# Nanobody mutants against a Leptospiraceae RNA-binding protein

Target, an RNA-binding protein from Leptospiraceae: MSSLVAIDGFNLIYKFPETEELMYQNQLGKARAVVLEWIELYSKKKKNQTFHVFFDGKKEIASEVYQETFGKLHVYFSRERKADDLIKEFVRTQARPSDVQVVSSDKEIFFHAKKWGARPISSEEFAALILAETSPKKAEPDSEDYKDKKLGSEEMEYWKNLFRKGR

Starting nanobody binder, numbered sequentially like the target: QVQLVESGGGLVQAGDSLRLSCAASGRTSSIDLMGWFRQAPGKERERVASINVRFKVTDYADSVKGRFTISRDNAKRTLYLQMNTLKPEDTAVYYCAARTDDDSVYWGQGTQVTVSS

In silico complex, binder last:
């Protein structure tokens, strides 16, 4: 069973000195490319996870959300909506929010993730995971998940709550 | 508001395939999550599959994984369920459901799928 990792891209950028400096130099594109490369390297050692990285601030003319891939990463750019709104939507629209790990140090995103039953982790903690996994030597067991199914009325109630307001 | 109309149900033999369709009309641009549910006689309604509209992330009940595929045609605003290798246990009324960004939930009236052995 795969799990999902939803990453607040700019929040993570500011946790690495190199990419933070690129932001101060107004080199947003480079900062994004560098952090995406680091996430992509990390993702290669996480076979049962899919990675979704969210950025805001891309003022393009066409769509409200622009989506592309970067290696095995899914990358989303919002035009007028903030990236935190996309992350909240991502969590809210999952059938099992508990399968989502949310990476952000933004307290509103962190609390929203907990409210919906997702698994928040700070950007600082995730940055440390990236550094550890991109060391020359690393072997790791993959995630744990549980699929404990409660059939009947509890599943229907879960779906009603998901369609109204998740948990 | 949103109206959902299912089609594609019917009577088939075990091992056959069926494709269900759910046409959405009305204020469909606010739909952010869609899914298929089913209810067999004497049982409670259960989730079969779901897909979020923007991110296309799918989820399946264990009983249908590998046999059923959910998809959505955004241009036609139509949700599909491709059901392969049907079993008598798949016999149920199948319902399409949609949720909008204000958390309102809309249901179709259902389509009967009957799988004989």
């Amino acid at each position: 069973m795969s799990s999902l990792v939803a990453i607040d891209g700019f929040n993570l950028i500011y946790k690495f000195p190199e990419t933070e400096e690129l932001m101060y130099q107004n080199q947003l594109g480079k900062a994004r490319a560098v952090v995406l490369e680091w996430i992509e390297l990390y993702s290669k050692k996480k076979k049962n996870q899919t990675f979704h990285v969210f950025f805001d601030g891309k003022k393009e003319i066409a769509s409200e959300v622009y989506q592309e891939t970067f290696g095995k990463l899914h990358v989303y750019f919002s035009r007028e909506r903030k990236a935190d709104d996309l992350i909240k939507e991502f969590v809210r629209t999952q059938a099992r929010p508990s399968d989502v790990q949310v990476v952000s140090s933004d307290k509103e995103i962190f609390f929203h993730a907990k409210k919906w039953g997702a698994r928040p982790i700070s950007s600082e903690e995730f940055a440390a995971l990236i550094l550890a996994e991109t060391s020359p030597k690393k072997a790791e067991p993959d995630s744990e998940d549980y699929k404990d199914k409660k059939l009947g009325s509890e599943e229907m109630e879960y779906w009603k709550n998901l369609f109204r307001k998740g948990r | 508001q949103v109206q959902l109309v299912e089609s594609g149900g019917g009577l088939v033999q075990a091992g056959d395939s069926l494709r269900l369709s759910c046409a959405a009309s009305g204020r469909t641009s606010s739909i952010d999550l869609m899914g298929w549910f089913r209810q067999a006689p004497g049982k409670e309604r259960e989730r079969v599959a779901s897909i979020n509209v923007r991110f296309k992330v799918t989820d399946y009940a264990d009983s249908v994984k590998g046999r059923f595929t959910i998809s959505r045609d955004n241009a036609k605003r139509t949700l599909y369920l491709q059901m392969n290798t049907l079993k008598p246990e798949d016999t149920a009324v199948y319902y399409c459901a949609a949720r909008t960004d204000d958390d309102s939930v809309y249901w179709g009236q259902g389509t009967q799928v009957t799988v004989s052995s």

All structures and binding effects here come from computation, not measurement.

## 1. R99D and D101K

In the binder's CDR3, R99 hydrogen-bonds to the backbone of target R92 and packs against R92 and L162, while D101 only grazes R92. The predicted bottom line is poorer binding, so the starting design remains the working design.

The pose shifts. Binder D99 pairs with target K160, K101 stays marginal, and binder D103 loses its salt bridge to target R92. Arginine's reach and backbone hydrogen bond may outweigh the cost of lying near another positive charge.

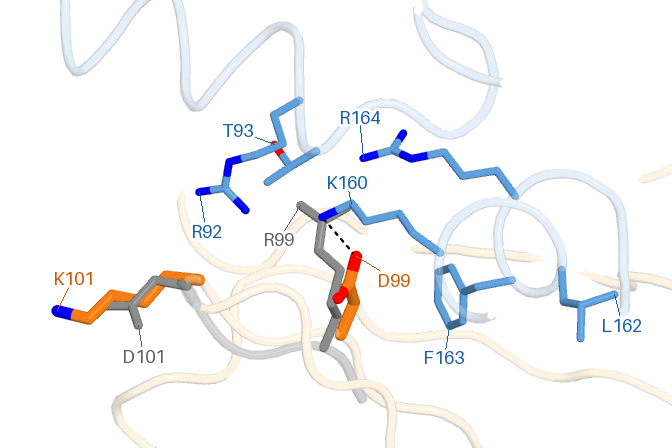
R99D and D101K near target R92, K160 and L162, with old side chains gray, new ones orange and target residues blue. Dashes in these pictures mark polar contacts in a single prediction; some don't hold up in repeat predictions, and the text doesn't count them.

## 2. N52L and D101N

Binder N52, in CDR2, hydrogen-bonds to and packs against target T93; D101 skims target R92. With both mutations, binding is expected to decrease sharply, and the mutant is dropped.

No reliable pose emerges. Leucine cannot form the side-chain hydrogen bond, making N52L the likelier cause, although it is not tested alone.

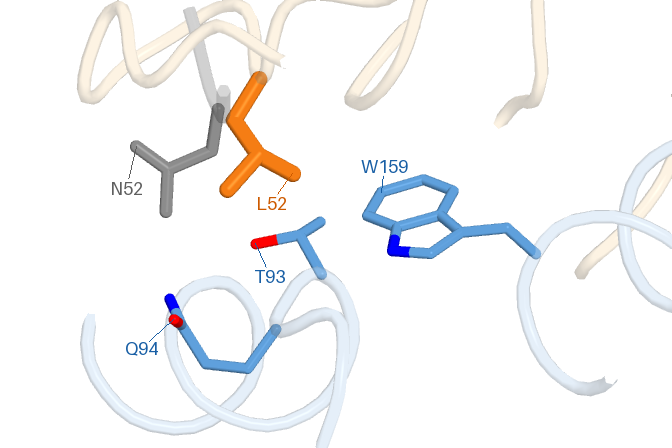
N52L beside target T93, Q94 and W159.

## 3. D103N and V105I

In CDR3, binder D103 forms a salt bridge with target R92, and V105 rests against target F163. Predicted affinity is neither appreciably raised nor lowered, and the working design stands.

Neither new residue keeps a steady contact, which suggests that both original interactions are dispensable.

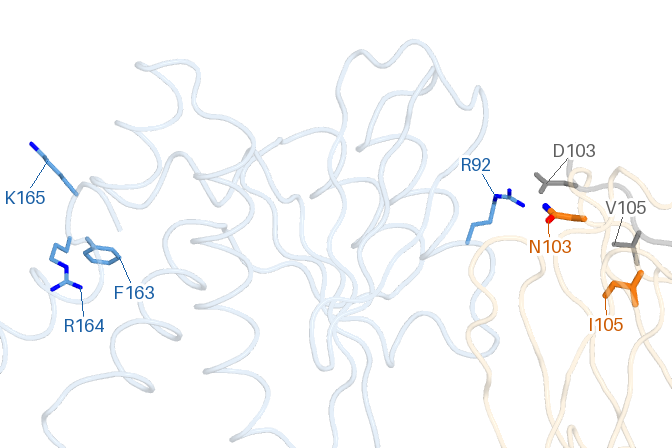
D103N and V105I near target R92 and F163.

## 4. D32E and V57L

Binder D32, in CDR1, pairs with target R92 and touches T93. Binder V57, in CDR2, packs against target L4 and F90. Modelled binding after these mutations is improved, and this mutant becomes the working design.

Binder E32 keeps the salt bridge and packs against target E89 despite their shared charge, while L57 contacts target H52 and F90. Elsewhere, binder R54 gains contact with target L86, binder D59 no longer lies near the like-charged target D99, and binder D103 loses its salt bridge. The longer side chains may fill the interface better, but their contributions cannot be separated.

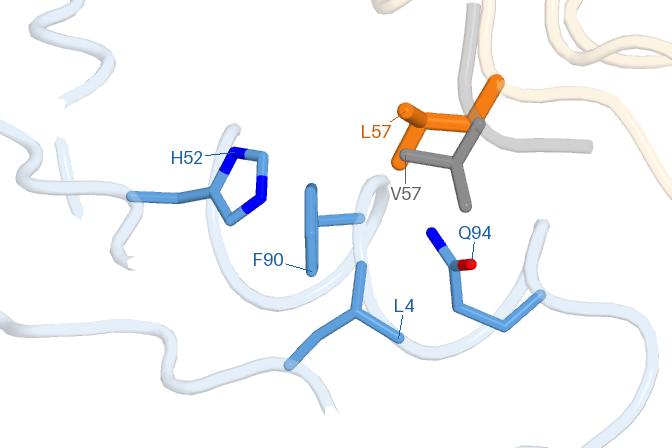
V57L among target L4, H52 and F90.

## 5. F55L and L57D

Binder F55, in CDR2, sits against target F54, Y76, E89 and F90, and neighboring L57 against target H52 and F90. The mutant's predicted grip loosens greatly, and neither mutation is kept.

The complex has no dependable pose. Losing a ring and placing a charge beside a largely aromatic patch could each disrupt packing.

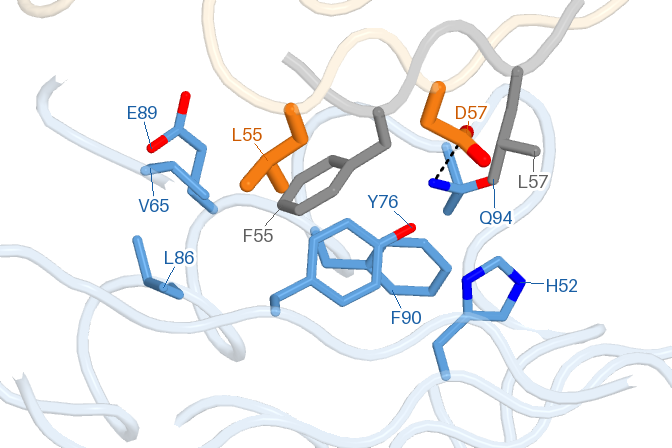
F55L and L57D near target H52, Y76 and F90.

## 6. F55H and L57S

The same two binder residues, which share contact with target F90, are replaced again. The computed result is much poorer binding, leaving the working design unchanged.

Again the binder cannot be placed with confidence. Histidine retains a ring but is more polar, and serine is small, so the pair probably offers too little hydrophobic surface.

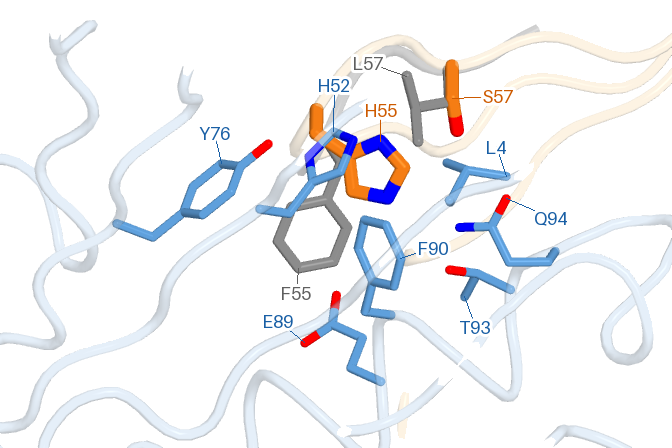
F55H and L57S overlaid on the earlier pose, near target H52, Y76 and F90.

## 7. R54G and D103Y

Binder R54, in CDR2, packs against target V65 and L86 and forms a salt bridge with E89, but lies near the positive R81. Binder D103 has no lasting contact. Binding is expected to stay about level, and the mutations are not adopted.

In a shifted pose, binder G54 only brushes target V65 and E89, while Y103 packs against target R92 and W116. Either the arginine contributes little overall or the tyrosine offsets its loss.

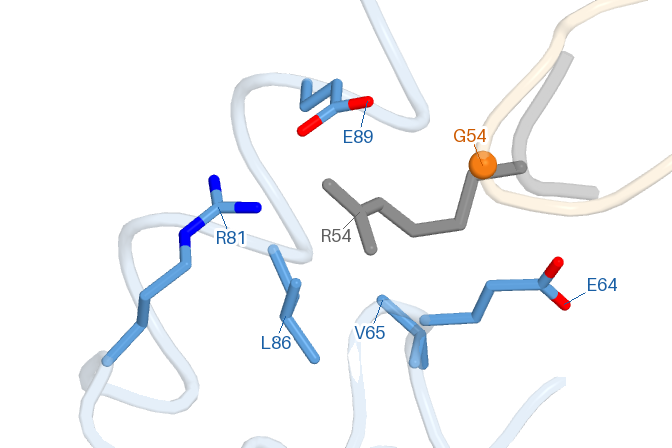
R54G near target V65, R81, L86 and E89.

## 8. N52L and F55K

These mutations replace the binder's hydrogen bond to target T93 and its ring against target F54, Y76 and F90. Predicted affinity is greatly lowered, and the mutant is set aside.

No trustworthy pose is found. Leucine cannot supply the hydrogen bond, and lysine brings a charge to the aromatic patch; either might be enough.

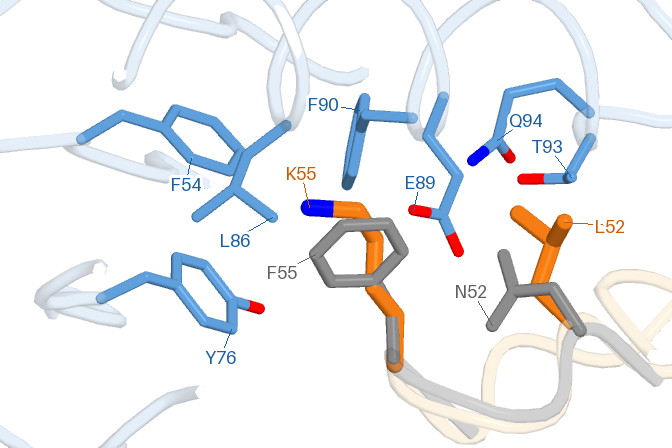
N52L and F55K overlaid on the earlier pose, near target Y76, F90 and T93.

## 9. E32D and T58I

Binder E32 pairs with target R92 and packs against E89, whereas T58, in CDR2, makes no consistent contact. Modelled binding after the change is reduced, so E32 and T58 stay.

Binder D32 keeps the salt bridge and touches target T93, but remains near E89 without packing against it. Binder I58 makes no steady contact, D103 regains its bridge to target R92, and N52 loses packing against target T93. Glutamate's extra reach may help, though an indirect effect of T58I is possible.

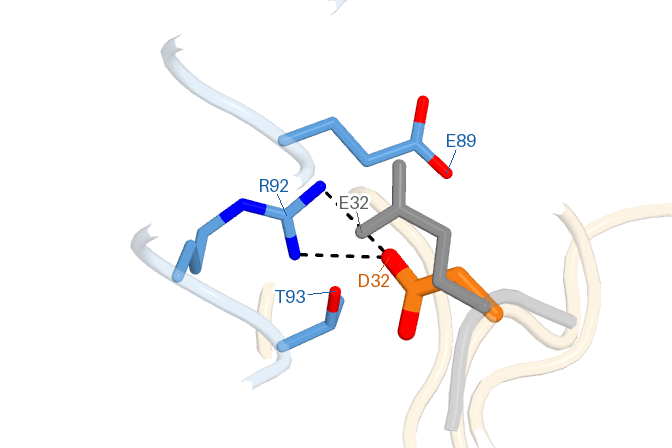
E32D beside target E89, R92 and T93.

## 10. E32K and F55D

Binder E32 supplies a salt bridge to target R92, and F55 covers the aromatic patch around target F90. The predicted grip loosens drastically, and the working design is retained.

The prediction settles on no firm pose. Lysine would face the positive target R92, and aspartate would replace hydrophobic packing with a negative charge near target E89, so both are plausible causes.

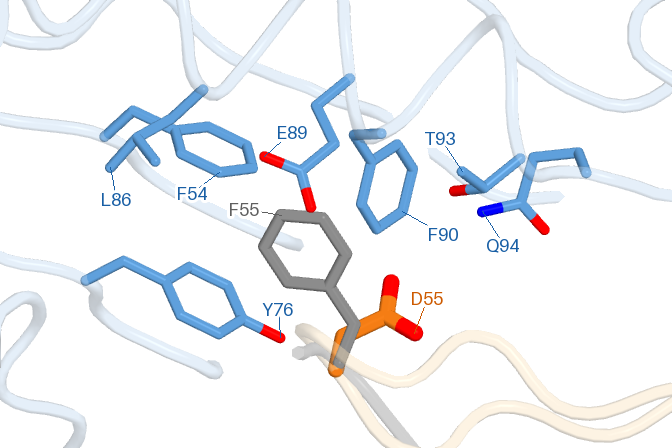
F55D overlaid on the earlier pose, near target F54, Y76, E89 and F90.

## 11. N52Y and V105I

Binder N52 hydrogen-bonds to target T93, and V105 now packs against target L162 and F163. The predicted outcome is far poorer binding, and neither mutation is carried forward.

There is no credible pose. Because V105I was tolerated in mutant 3, suspicion falls on N52Y. Together with the leucine mutants, this suggests that the site needs a compact polar side chain.

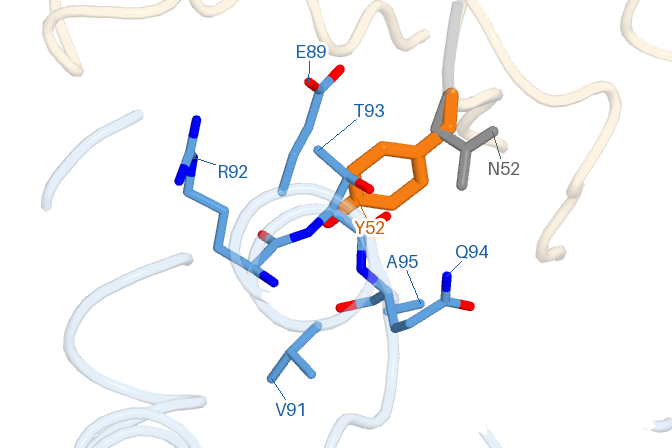
N52Y near target R92, T93 and Q94.

## 12. E32A and R54L

Binder E32 and R54 form salt bridges with target R92 and E89, respectively. Binding is expected to decrease with this pair, which is not kept.

Binder A32 scarcely reaches target E89 and T93, and L54 packs against target E64 and V65. Binder F55 gains contact with target L86, D103 pairs with target R92, and D101 approaches the like-charged target E89. Since removing R54 was tolerated in mutant 7, losing the acid at position 32 may matter more.

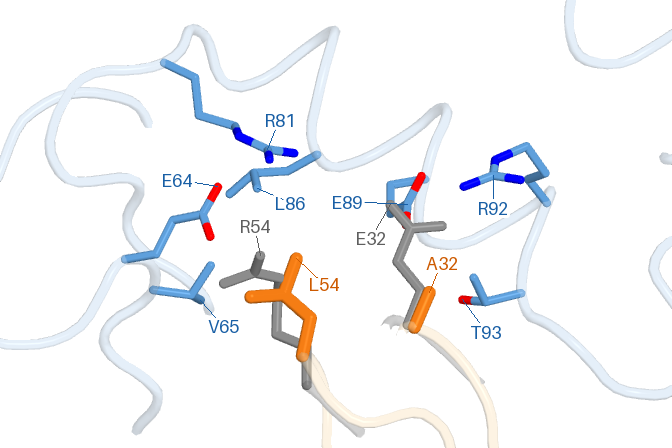
E32A and R54L near target E64, V65, E89 and R92.

## 13. R54N and D101R

Binder R54 bridges to target E89 and packs against V65 and L86, close to R81; binder D101 has no stable contact. Predicted affinity is raised, and this mutant becomes the working design.

Binder N54 keeps contact with target V65 and hydrogen-bonds to E89, perhaps preserving a polar link without repelling R81. Binder R101 lies near target R81 and R92, both positive, so its contacts here do not explain the gain. Neither mutation is tested alone.

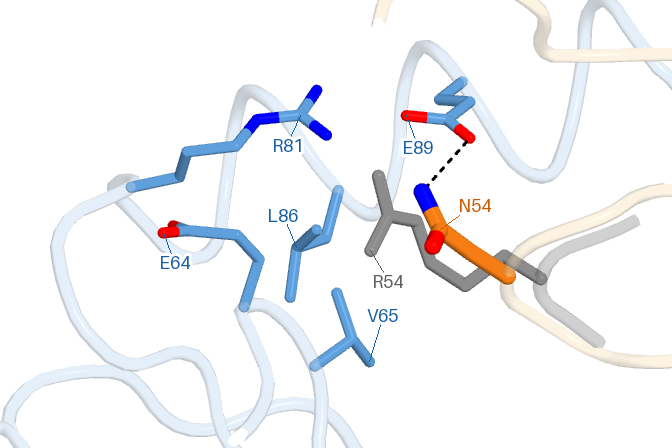
R54N near target V65, R81 and E89.

## 14. R99D and S104Y

Binder R99 hydrogen-bonds to the backbone of target R92 and packs against L162, while S104, also in CDR3, just brushes target R167. Modelled binding after these mutations is reduced, and both are discarded.

The pose moves, neither new residue holds a contact, and binder W107 loses its packing against target F163. The decline in both R99D mutants suggests that this arginine helps position CDR3.

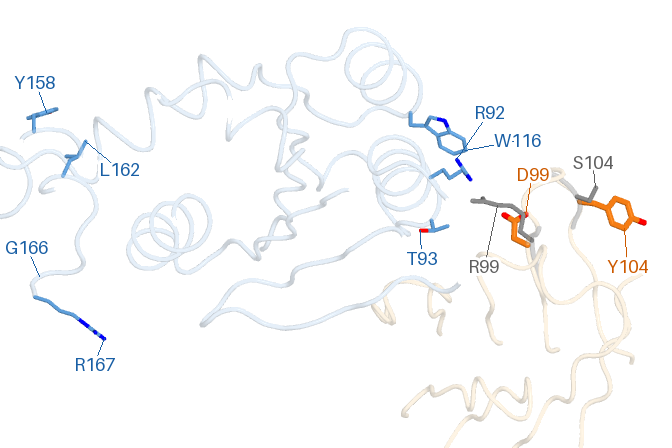
R99D and S104Y near target R92, L162 and R167.

## 15. K56G and D103Q

Binder K56, in CDR2, lightly touches target Q67, and D103 has no steady partner. The predicted grip tightens, and both mutations join the working design.

Binder G56 makes no persistent contact, Q103 grazes target R92, W116 and R164, and binder E32 gains packing against target T93. These small changes do not clearly explain the gain, though glycine might ease the CDR2 turn.

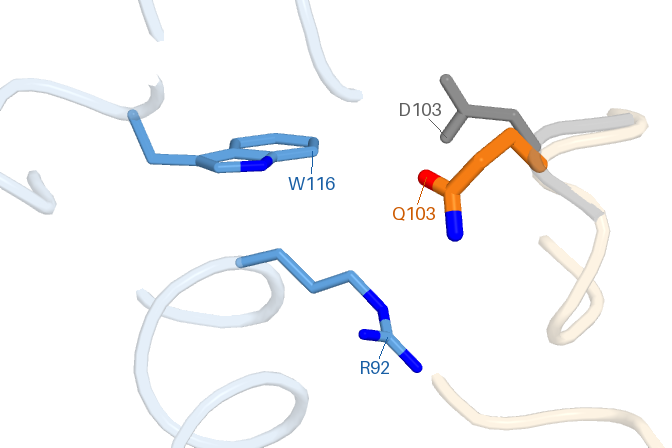
D103Q near target R92 and W116.

## The final design and what the target favors

Mutant 15 is the best design overall, carrying D32E, R54N, K56G, V57L, D101R and D103Q. It has a confidently modelled interface and is predicted to bind far better than the starting design.

Final sequence: QVQLVESGGGLVQAGDSLRLSCAASGRTSSIELMGWFRQAPGKERERVASINVNFGLTDYADSVKGRFTISRDNAKRTLYLQMNTLKPEDTAVYYCAARTRDQSVYWGQGTQVTVSS

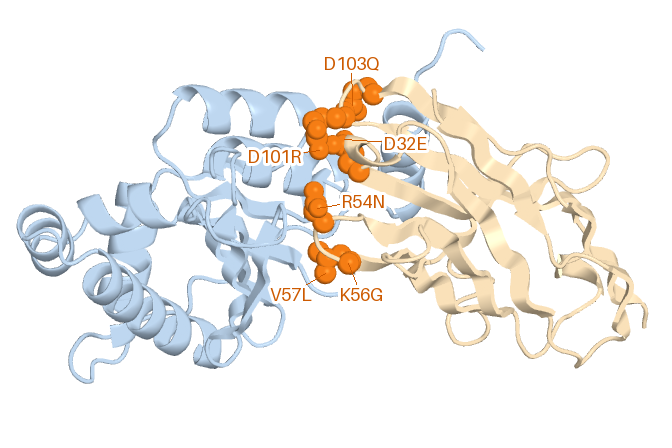
The final complex, with the target pale blue, the binder pale orange and side chains that differ from the start as orange spheres.

The predictions favor a binder centered on the target helix bearing E89, F90, R92 and T93. Binder F55 and L57 supply aromatic and aliphatic packing around target F90 and the adjacent strand residues H52, F54 and Y76. Target T93 appears to need a compact hydrogen-bonding partner, binder N52. Target R92 suits an acid at binder position 32, preferably glutamate, with binder R99 reaching its backbone. Neutral, polar N54 suits target E89, while binder positions 101 and 103 appear more permissive.

In the final model, binder R101 also pairs with target E64, and D59 with target R96. Binder framework residues F37, R47 and W107 meet target E155, W159, L162 and F163, though none is tested by mutation.

With the caveat that every mutation was tested in a pair, the predictions argue against hydrophobic or bulky residues at binder position 52, polar or charged residues at 55 and 57, leucine in place of F55, loss of the acid at 32, and aspartate at 99.